Researcher: How does an antibody grip a mostly helical patch where lysines and arginines sit beside histidines and oily side chains? It has to cover the nonpolar surface without leaving buried charges unpaired. The target is a DUF2218 domain-containing protein from Pseudomonadota.

Target sequence: MIASRGRVATPLAAAYLGRLCKHFAKKVPATWDETRGAADFPFGRCEMEATAEALLFRCAAPDAKALDRLQSVISLHVGMFTKRAPLIVAWTPGDALESH

Starting antibody Fv: VH: EVQLQQSGPDLVKPGASVKISCKTSGYNFNKIEIHWVKQSHGKSLEWIGGIDNLYGVISYNQKFKDKATMTVDKSSSTGYMELRSLTSEDSAVYYCTRSPSVPIDGKYRQYWGQGTLVTVSS VL: DIQMTQTTSSLSASLGDRVTITCSASQGIDDDLNWYQQKPDGTVKLLIYYASNLESGVPSRFSGSGSGTDYSLTISNLEPEDIATYYCQQVEKYPWTFGGGTKLEIK

Modelled complex:
Amino acid sequence: MIASRGRVATPLAAAYLGRLCKHFAKKVPATWDETRGAADFPFGRCEMEATAEALLFRCAAPDAKALDRLQSVISLHVGMFTKRAPLIVAWTPGDALESH
Amino acid sequence: EVQLQQSGPDLVKPGASVKISCKTSGYNFNKIEIHWVKQSHGKSLEWIGGIDNLYGVISYNQKFKDKATMTVDKSSSTGYMELRSLTSEDSAVYYCTRSPSVPIDGKYRQYWGQGTLVTVSS
Amino acid sequence: DIQMTQTTSSLSASLGDRVTITCSASQGIDDDLNWYQQKPDGTVKLLIYYASNLESGVPSRFSGSGSGTDYSLTISNLEPEDIATYYCQQVEKYPWTFGGGTKLEIK
């Protein structure tokens, strides 16, 4: 498993977390509450956390191709929250998920 | 504009199979869902299932899981549905539909092909 | 499974009338409801999505309303091209399900 972390600066993180997870749950297994969420895609797992100033992502996948696909799917959904100035996820390489 | 073009009508014998095609254009095929709907004589509309190309997920209505097989061919931007072991109850119009995998504002919209008449004769 | 009910299967009205077609769900569907028009030739078009949003290119005489389990499609000034069958569909949860349809005829 290889991992990455994503960050989106927004004061609306909790609202976006709920919208993302509700959408993911229609297609894949997903669970969430007001500040945390998780979704299990065929190509990897995404964990989410909302803070007062940011929406945070922790992604893990079996290989680089799968991780890139997972990041692309997340980025595409986040970019759809605003029409005029799409939100952009800043991705960095990260540690593997240890407690999944 | 996104368009869906289905294969023409089929007259088939009981026990045979039929494969209906649905060619899409005007949108990135990797970012859409293809769904199939049966319309029986009269009014009844039933969702058969769908493939979400972005997520790589296939979902069937339990009622049709033993009757229908859905596939996609990304190189031709075409969805397929095969119906097997045909009986007279399978005589219907079959529609393919398209939805974006990432709907704007999370709001699903479905756009329909022209339909394909399948007639199962004895 | 979520059952969708259109209790009126057939409806006659005069040109210029205001027509309302109803649709109810067996449980709440959080406005995940679409309205479709099926012409006599079998062509199906999206009219309304997410209960109340008018699809691009659809005449403004069409509107949708409702919430929870009870939804309506209204045509405010009936025109000859509105002869069709109208279906609601919930898209909240698989399996997606449709109402039985309401056939609209012009007197």
């Amino acid at each position: 498993m290889i991992a990455s972390r994503g960050r989106v600066a927004t004061p609306l993180a909790a609202a976006y977390l709920g919208r993302l997870c509700k959408h993911f749950a229609k297609k894949v297994p997903a669970t969430w509450d007001e500040t945390r969420g998780a979704a299990d895609f065929p190509f990897g797992r995404c964990e989410m956390e909302a803070t007062a100033e940011a929406l945070l992502f922790r992604c893990a996948a079996p290989d680089a191709k799968a991780l890139d696909r997972l990041q692309s799917v997340i980025s595409l959904h986040v970019g759809m929250f605003t029409k005029r100035a799409p939100l952009i996820v800043a991705w960095t390489p990260g540690d593997a998920l240890e407690s999944h | 504009e996104v368009q869906l073009q289905q294969s023409g009508p089929d007259l088939v014998k009981p026990g045979a199979s039929v494969k209906i095609s649905c060619k899409t254009s005007g949108y990135n095929f990797n970012k859409i869902e293809i769904h199939w709907v049966k319309q029986s004589h009269g009014k009844s509309l039933e969702w058969i299932g769908g493939i979400d190309n972005l997520y790589g997920v296939i979902s069937y209505n339990q009622k049709f899981k033993d009757k229908a097989t859905m596939t996609v061919d990304k190189s031709s931007s075409t969805g397929y549905m095969e119906l097997r072991s045909l009986t007279s109850e399978d005589s219907a119009v079959y529609y393919c539909t398209r939805s974006p995998s990432v709907p704007i504002d999370g709001k699903y919209r479905q756009y329909w092909g022209q339909g394909t008449l399948v007639t199962v004769s004895s | 499974d979520i059952q969708m009910t259109q209790t009126t299967s057939s409806l006659s009205a005069s040109l210029g009338d205001r027509v309302t077609i109803t649709c109810s769900a067996s449980q709440g569907i959080d406005d995940d409801l679409n309205w479709y028009q099926q012409k006599p030739d079998g062509t199906v078009k999206l009219l309304i999505y997410y209960a109340s949003n008018l699809e691009s290119g659809v005449p403004s005489r069409f509107s949708g309303s409702g919430s929870g389990t009870d939804y309506s499609l209204t045509i405010s000034n009936l025109e000859p091209e509105d002869i069709a069958t109208y279906y609601c569909q919930q898209v909240e949860k698989y399996p997606w399900t449709f109402g039985g349809g309401t056939k609209l005829e012009i007197k």

Modeller: Every structure and binding verdict here comes from computation, not measurement. Numbering runs sequentially along each chain rather than by an antibody scheme. Each round is compared with the template, the best design so far.

Researcher: Could heavy-chain aspartate 52 to glutamate with valine 57 to tryptophan, both in CDR-H2, give a tighter hold?

Modeller: No, the predicted hold is far looser. Heavy-chain Asp52 forms a salt bridge with target Lys27, which the longer glutamate only grazes. Heavy-chain Val57 rests against target Pro42, whereas tryptophan meets Lys27, Phe41 and Phe43. Heavy-chain Leu54 also loses target Arg69 and Val73. The added bulk may displace the loop, but either mutation could be responsible.

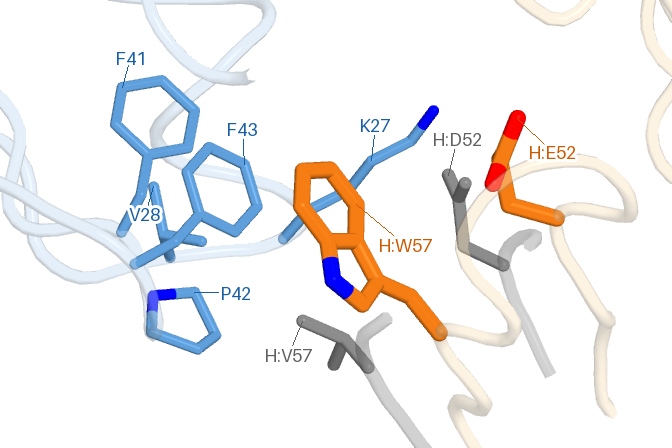
Heavy-chain aspartate 52 to glutamate and valine 57 to tryptophan near target Lys27, Phe41, Pro42 and Phe43, with old side chains gray, new ones orange and target residues blue. In every panel, a dashed line is a polar contact in that particular model; the description keeps to bonds found in a majority of the models.

Researcher: Assume heavy-chain lysine 31 to leucine is introduced in CDR-H1. Is binding predicted to drop?

Modeller: No, it's predicted to stay level, so the template stands. Lysine lies against target Leu76, while leucine hardly reaches it, suggesting that this contact contributes little.

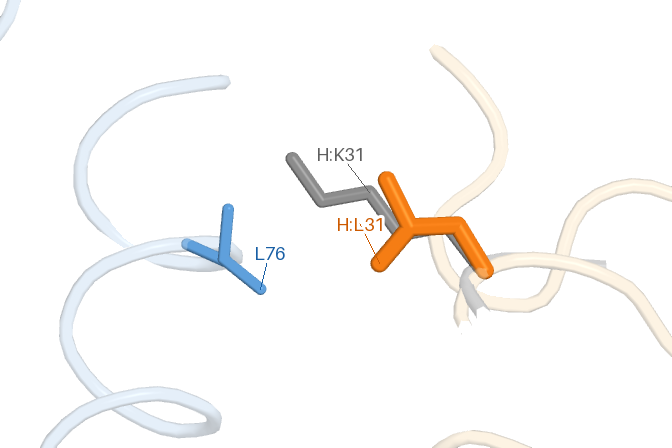
Heavy-chain lysine 31 to leucine beside target Leu76.

Researcher: Would heavy-chain tyrosine 55 to tryptophan in CDR-H2, with aspartate 105 to glutamine in CDR-H3, be preferred over the template?

Modeller: No, the template is predicted to bind far better. Heavy-chain Tyr55 nestles among target Phe24, Lys27, Val28, Phe41 and His77, hydrogen bonding to His23 and His77. Tryptophan keeps the packing but makes neither bond. Glutamine still touches target Lys83 but lacks aspartate's salt bridge to it. Either polar loss could matter.

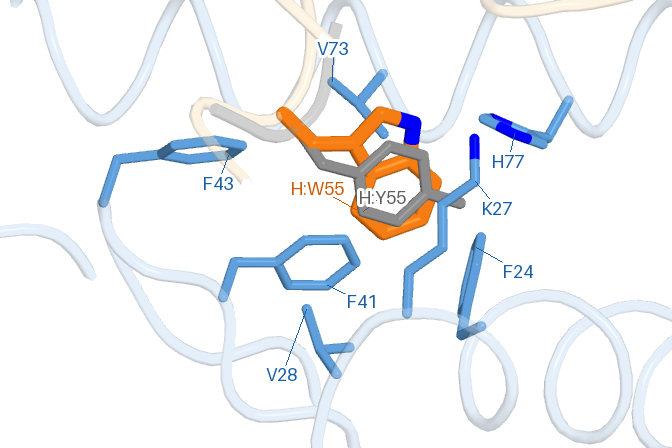
Heavy-chain tyrosine 55 to tryptophan among target Phe24, Lys27, Phe41 and His77.

Researcher: Does heavy-chain aspartate 52 to asparagine with tyrosine 55 to phenylalanine compromise binding?

Modeller: Yes, severely, in the prediction. Neutral asparagine gives up the salt bridge to target Lys27. Phenylalanine retains most of the ring's packing but has no hydroxyl for target His23 and His77. Heavy-chain Ser101 also loses its backbone hydrogen bonds to target His23 and Lys27. Similar shapes seem insufficient, though the two mutations' effects can't be separated.

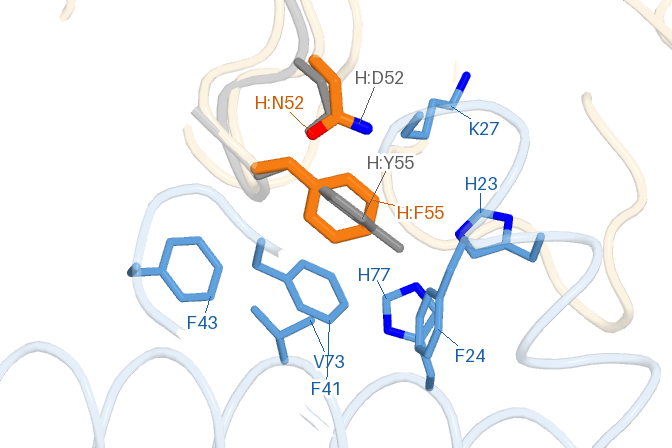
Heavy-chain aspartate 52 to asparagine and tyrosine 55 to phenylalanine near target His23, Lys27 and His77.

Researcher: Can I order heavy-chain glycine 106 to arginine, in CDR-H3, without worrying about losing binding?

Modeller: Yes, binding is expected to improve, and this becomes the template. Glycine has no stable contact, while arginine lies against target Lys83. That hardly explains the gain: both are positive, and heavy-chain Ser101's backbone bonds and Val57's contact with target Pro42 disappear.

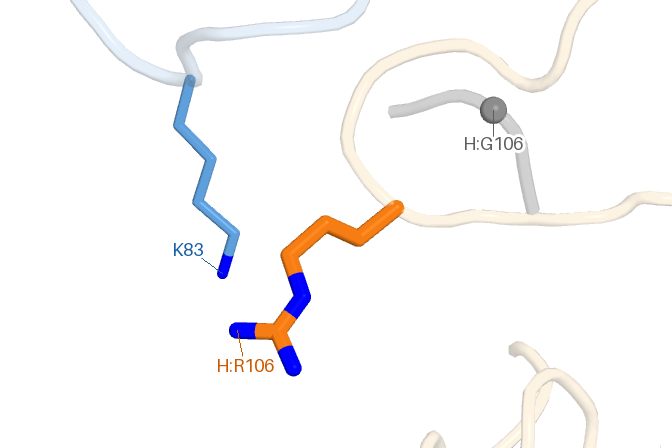
Heavy-chain glycine 106 to arginine beside target Lys83, with the old binder laid onto the new pose.

Researcher: What do you predict for heavy-chain proline 103 to aspartate, in the same loop?

Modeller: Probably no change in engagement, so it isn't kept. In this template, proline only brushes target Met80. Aspartate makes a backbone hydrogen bond to target His23, and heavy-chain Tyr55 regains its bond to that histidine, without a net predicted benefit.

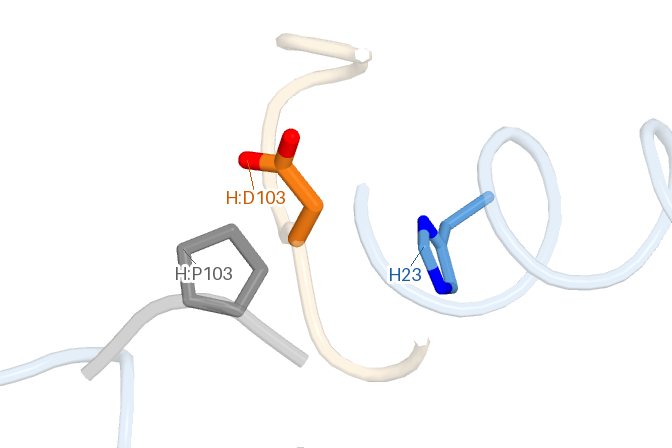
Heavy-chain proline 103 to aspartate beside target His23.

Researcher: Could heavy-chain asparagine 53 to phenylalanine, in CDR-H2, tighten the hold?

Modeller: No, the modelled hold is looser. Both residues make a backbone hydrogen bond to target Arg69, so the contacts leave this loss unexplained.

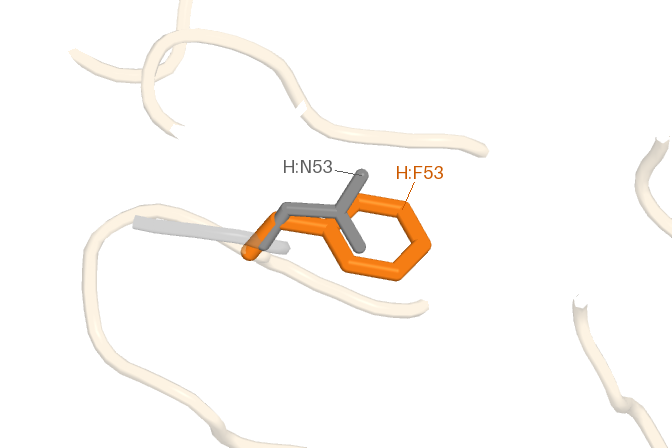
Heavy-chain asparagine 53 to phenylalanine, with no target residue close enough to draw.

Researcher: Assume heavy-chain leucine 54 to isoleucine and glycine 56 to tyrosine go into that loop together. Does predicted binding drop?

Modeller: Yes, sharply. Isoleucine keeps leucine's packing against target Val73 and Leu76 but loses the backbone hydrogen bond to Arg69. Glycine only skims target Pro42 and Arg69, whereas tyrosine presses against Phe43 and Arg69 and hydrogen bonds to the latter. Branching near the backbone, or replacing flexible glycine, may strain the loop more than the new contacts repay.

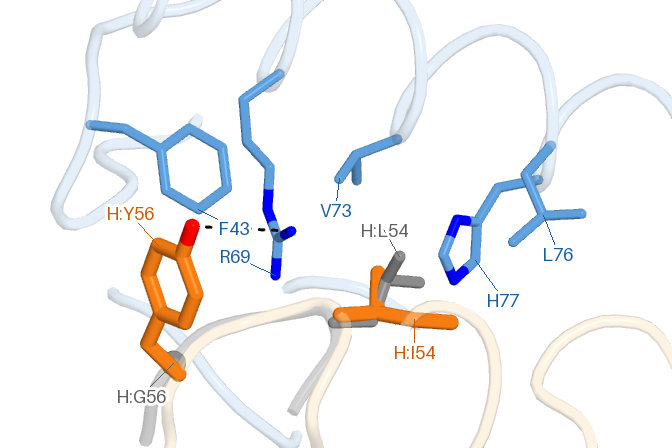
Heavy-chain leucine 54 to isoleucine and glycine 56 to tyrosine near target Phe43, Arg69, Val73 and Leu76.

Researcher: Would heavy-chain valine 102 to threonine, in CDR-H3, be preferred over the template?

Modeller: No, the template is predicted to bind better. Valine sits against target His77 and Met80, and threonine against Leu76 and Met80. They are similar in size, so the likely cost is putting a hydroxyl where a methyl suits the surface.

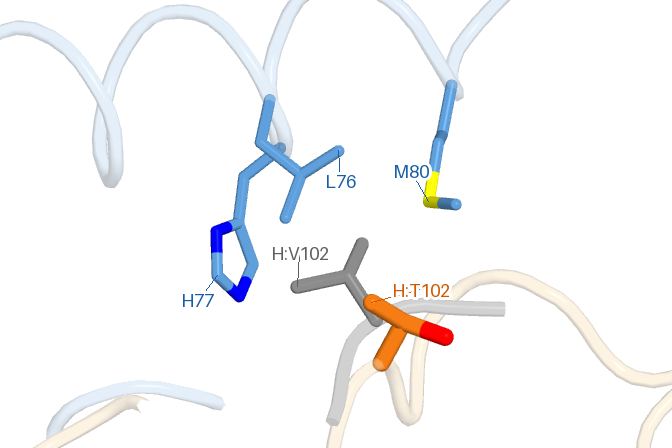
Heavy-chain valine 102 to threonine near target Leu76, His77 and Met80.

Researcher: Does heavy-chain isoleucine 104 to phenylalanine, also in CDR-H3, compromise binding?

Modeller: No, its computed binding matches the template's, and it isn't adopted. Isoleucine has no lasting contact here, and the ring only grazes target Met80, presumably burying too little surface to help.

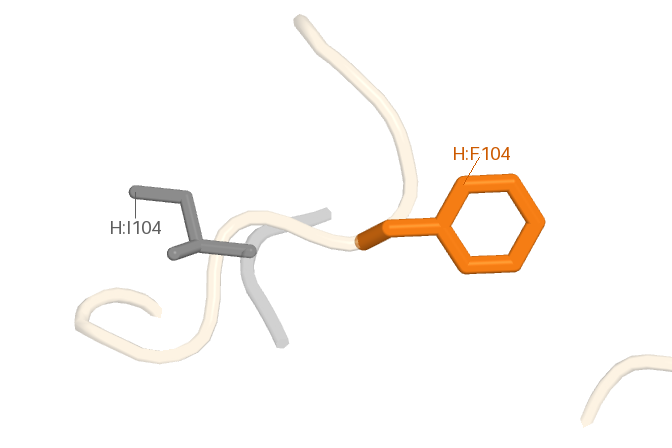
Heavy-chain isoleucine 104 to phenylalanine, with the old binder laid onto the new pose and no target residue close enough to draw.

Researcher: Can I order light-chain aspartate 30 to tyrosine, in CDR-L1, without losing binding?

Modeller: Yes, predicted binding holds steady, leaving the template unchanged. Aspartate's salt bridge with target Lys22 gives way to a glancing touch. That bridge may be dispensable, or offset as heavy-chain Val57 and Ile104 pick up target Pro42 and Met80.

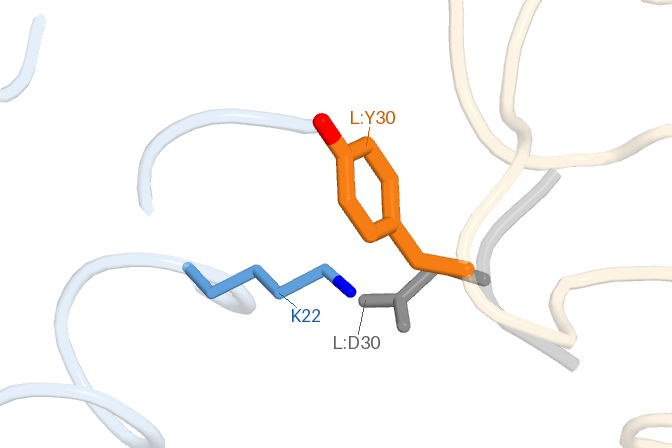
Light-chain aspartate 30 to tyrosine beside target Lys22.

Researcher: Predict the consequence of light-chain tyrosine 94 to aspartate, in CDR-L3.

Modeller: No change in engagement is expected, so the template stays. Tyrosine brushes target Lys26 and Lys27, and aspartate settles on neither. An acid near lysines doesn't guarantee a salt bridge.

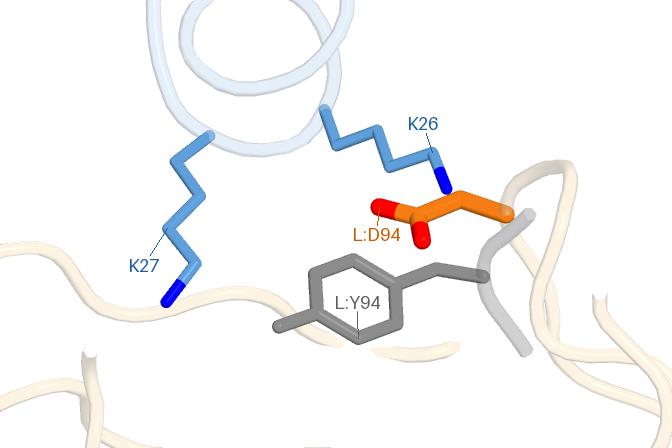
Light-chain tyrosine 94 to aspartate near target Lys26 and Lys27.

Researcher: Could heavy-chain arginine 106 to glycine, with light-chain glutamate 92 to aspartate in CDR-L3, give a tighter hold?

Modeller: No, a looser one is predicted. Glycine gives up the contact with target Lys83, undoing the earlier favorable mutation. Light-chain Glu92 forms a salt bridge with target Lys26, while aspartate, one carbon shorter, scarcely reaches Lys22 or Lys26. Both changes may contribute.

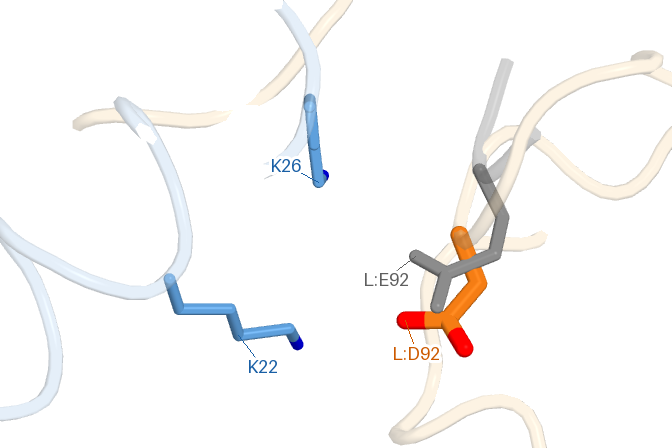
Light-chain glutamate 92 to aspartate near target Lys22 and Lys26.

Researcher: Assume light-chain valine 91 to alanine is introduced in CDR-L3. Is binding predicted to drop?

Modeller: No, it's predicted to rise, and the mutation joins heavy-chain Arg106 in the template. Valine and alanine both just skim target Lys26, so the contacts don't explain it. A smaller side chain might let neighboring loops settle differently.

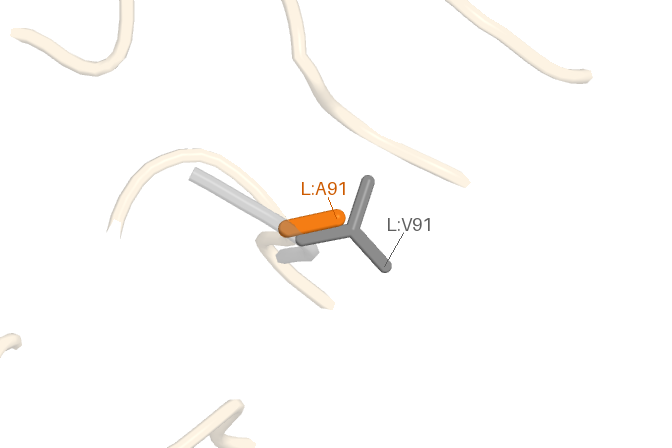
Light-chain valine 91 to alanine, with no target residue close enough to draw.

Researcher: On this template, would heavy-chain isoleucine 104 to phenylalanine be preferred?

Modeller: No, neither is predicted to bind better, so isoleucine stays. It now rests against target Leu76, whereas phenylalanine lightly touches Arg19 and Met80. Heavy-chain Pro103 and Asp105 gain contacts with target His23 and Met80 respectively, perhaps evening the trade.

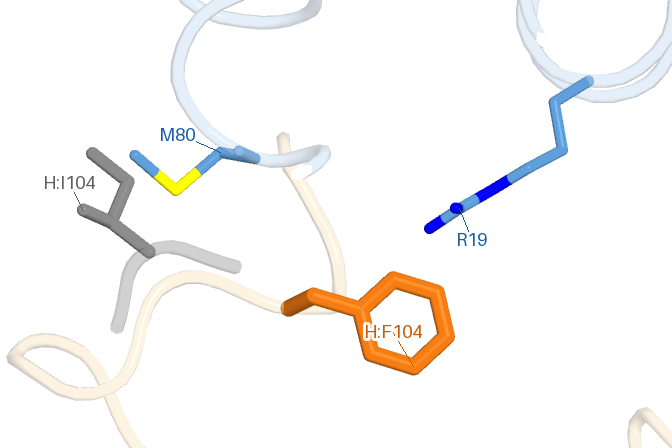
Heavy-chain isoleucine 104 to phenylalanine near target Arg19 and Met80, with the old binder laid onto the new pose.

Researcher: Does heavy-chain arginine 106 to glutamate compromise binding?

Modeller: No, it matches the template in the prediction, and arginine stays. Arginine sits near the like charge of target Lys83, but glutamate finds no stable partner. The earlier gain over glycine therefore seems not to depend on positive charge.

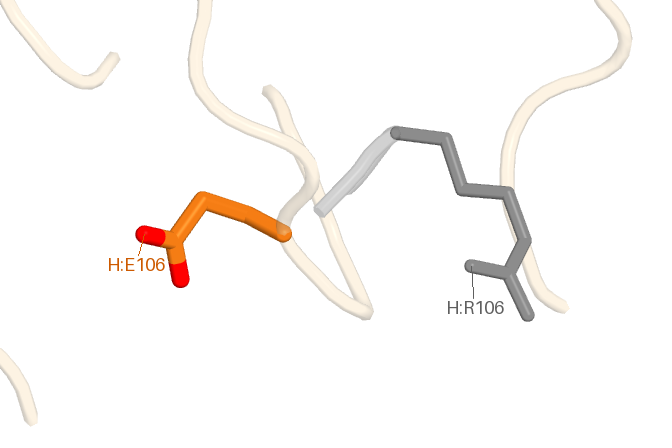
Heavy-chain arginine 106 to glutamate, with the old binder laid onto the new pose and no target residue close enough to draw.

Researcher: Can I order heavy-chain proline 103 to aspartate together with isoleucine 104 to phenylalanine without risking binding?

Modeller: Yes, binding is predicted to improve, and both enter the template. Where isoleucine meets target Leu76, phenylalanine now nestles among Arg19, His23, His77, Met80 and Phe81. Heavy-chain Tyr55 and Ser101 regain hydrogen bonds to target His23. Neither proline nor aspartate holds a steady contact, so replacing proline may free the backbone to seat the ring. Neither mutation helps alone, although the aspartate's solo round uses an earlier template.

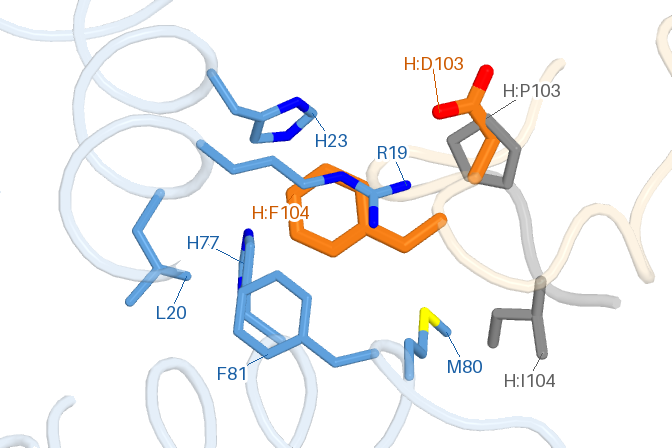
Heavy-chain proline 103 to aspartate and isoleucine 104 to phenylalanine near target Arg19, His23, His77, Met80 and Phe81, with the old binder laid onto the new pose.

Researcher: Predict the consequence of heavy-chain tyrosine 55 to proline.

Modeller: Far weaker engagement is expected. The variant can't be placed reliably on the target, so its contacts are unknown. Proline lacks both the aromatic ring that meets target Phe24 and Phe41 and the hydroxyl that bonds to His23 and His77, and it may also distort CDR-H2.

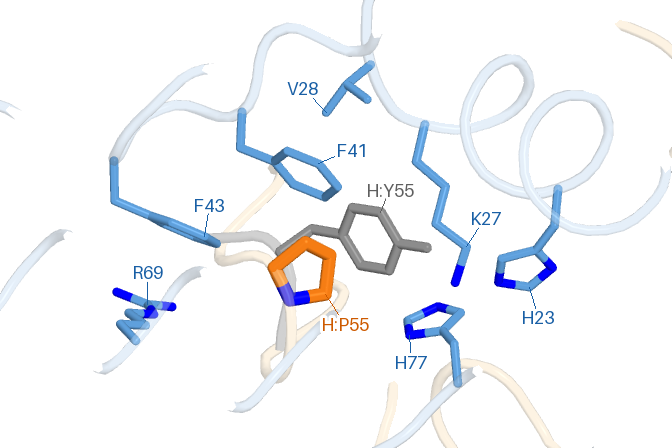
Heavy-chain tyrosine 55 to proline near target His23, Phe41 and His77, with the variant laid onto the earlier design's pose.

Researcher: Which design is best overall?

Modeller: The one combining heavy-chain proline 103 to aspartate, isoleucine 104 to phenylalanine and glycine 106 to arginine with light-chain valine 91 to alanine. Its predicted binding is far better than the starting design's, and its interface is modelled with confidence.

Final sequence: VH: EVQLQQSGPDLVKPGASVKISCKTSGYNFNKIEIHWVKQSHGKSLEWIGGIDNLYGVISYNQKFKDKATMTVDKSSSTGYMELRSLTSEDSAVYYCTRSPSVDFDRKYRQYWGQGTLVTVSS VL: DIQMTQTTSSLSASLGDRVTITCSASQGIDDDLNWYQQKPDGTVKLLIYYASNLESGVPSRFSGSGSGTDYSLTISNLEPEDIATYYCQQAEKYPWTFGGGTKLEIK

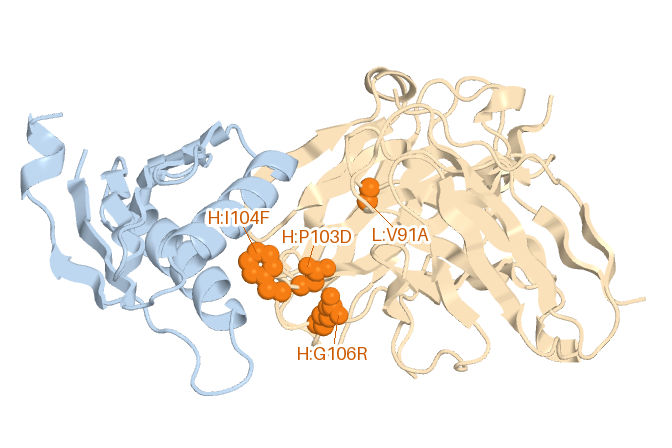
The whole final complex, with the target pale blue, the binder pale orange and side chains that differ from the start as orange spheres.

Researcher: What does this target want from a binder?

Modeller: The predictions favor tyrosine at heavy-chain 55, offering both a ring and a hydroxyl, and nonpolar valine at heavy-chain 102 against target His77 and Met80. They favor heavy-chain Phe104 beside target Phe81 when Asp103 accompanies it. Acids meet the lysines around this core: heavy-chain Glu33 and Asp52 pair with target Lys27, and light-chain Asp32 and Glu92 with target Lys26, though none is varied alone. Alanine is preferred to valine at light-chain 91, while heavy-chain 106 accepts a long side chain of either charge. Heavy-chain 31 and light-chain 30 and 94 tolerate the replacements tried.

The predictions argue against polar threonine at heavy-chain 102 and against disturbing CDR-H2, where heavy-chain Leu54 covers target Val73 and Leu76. Every variant tried across heavy-chain 52 to 57 lowers predicted binding, even when a larger side chain adds contacts.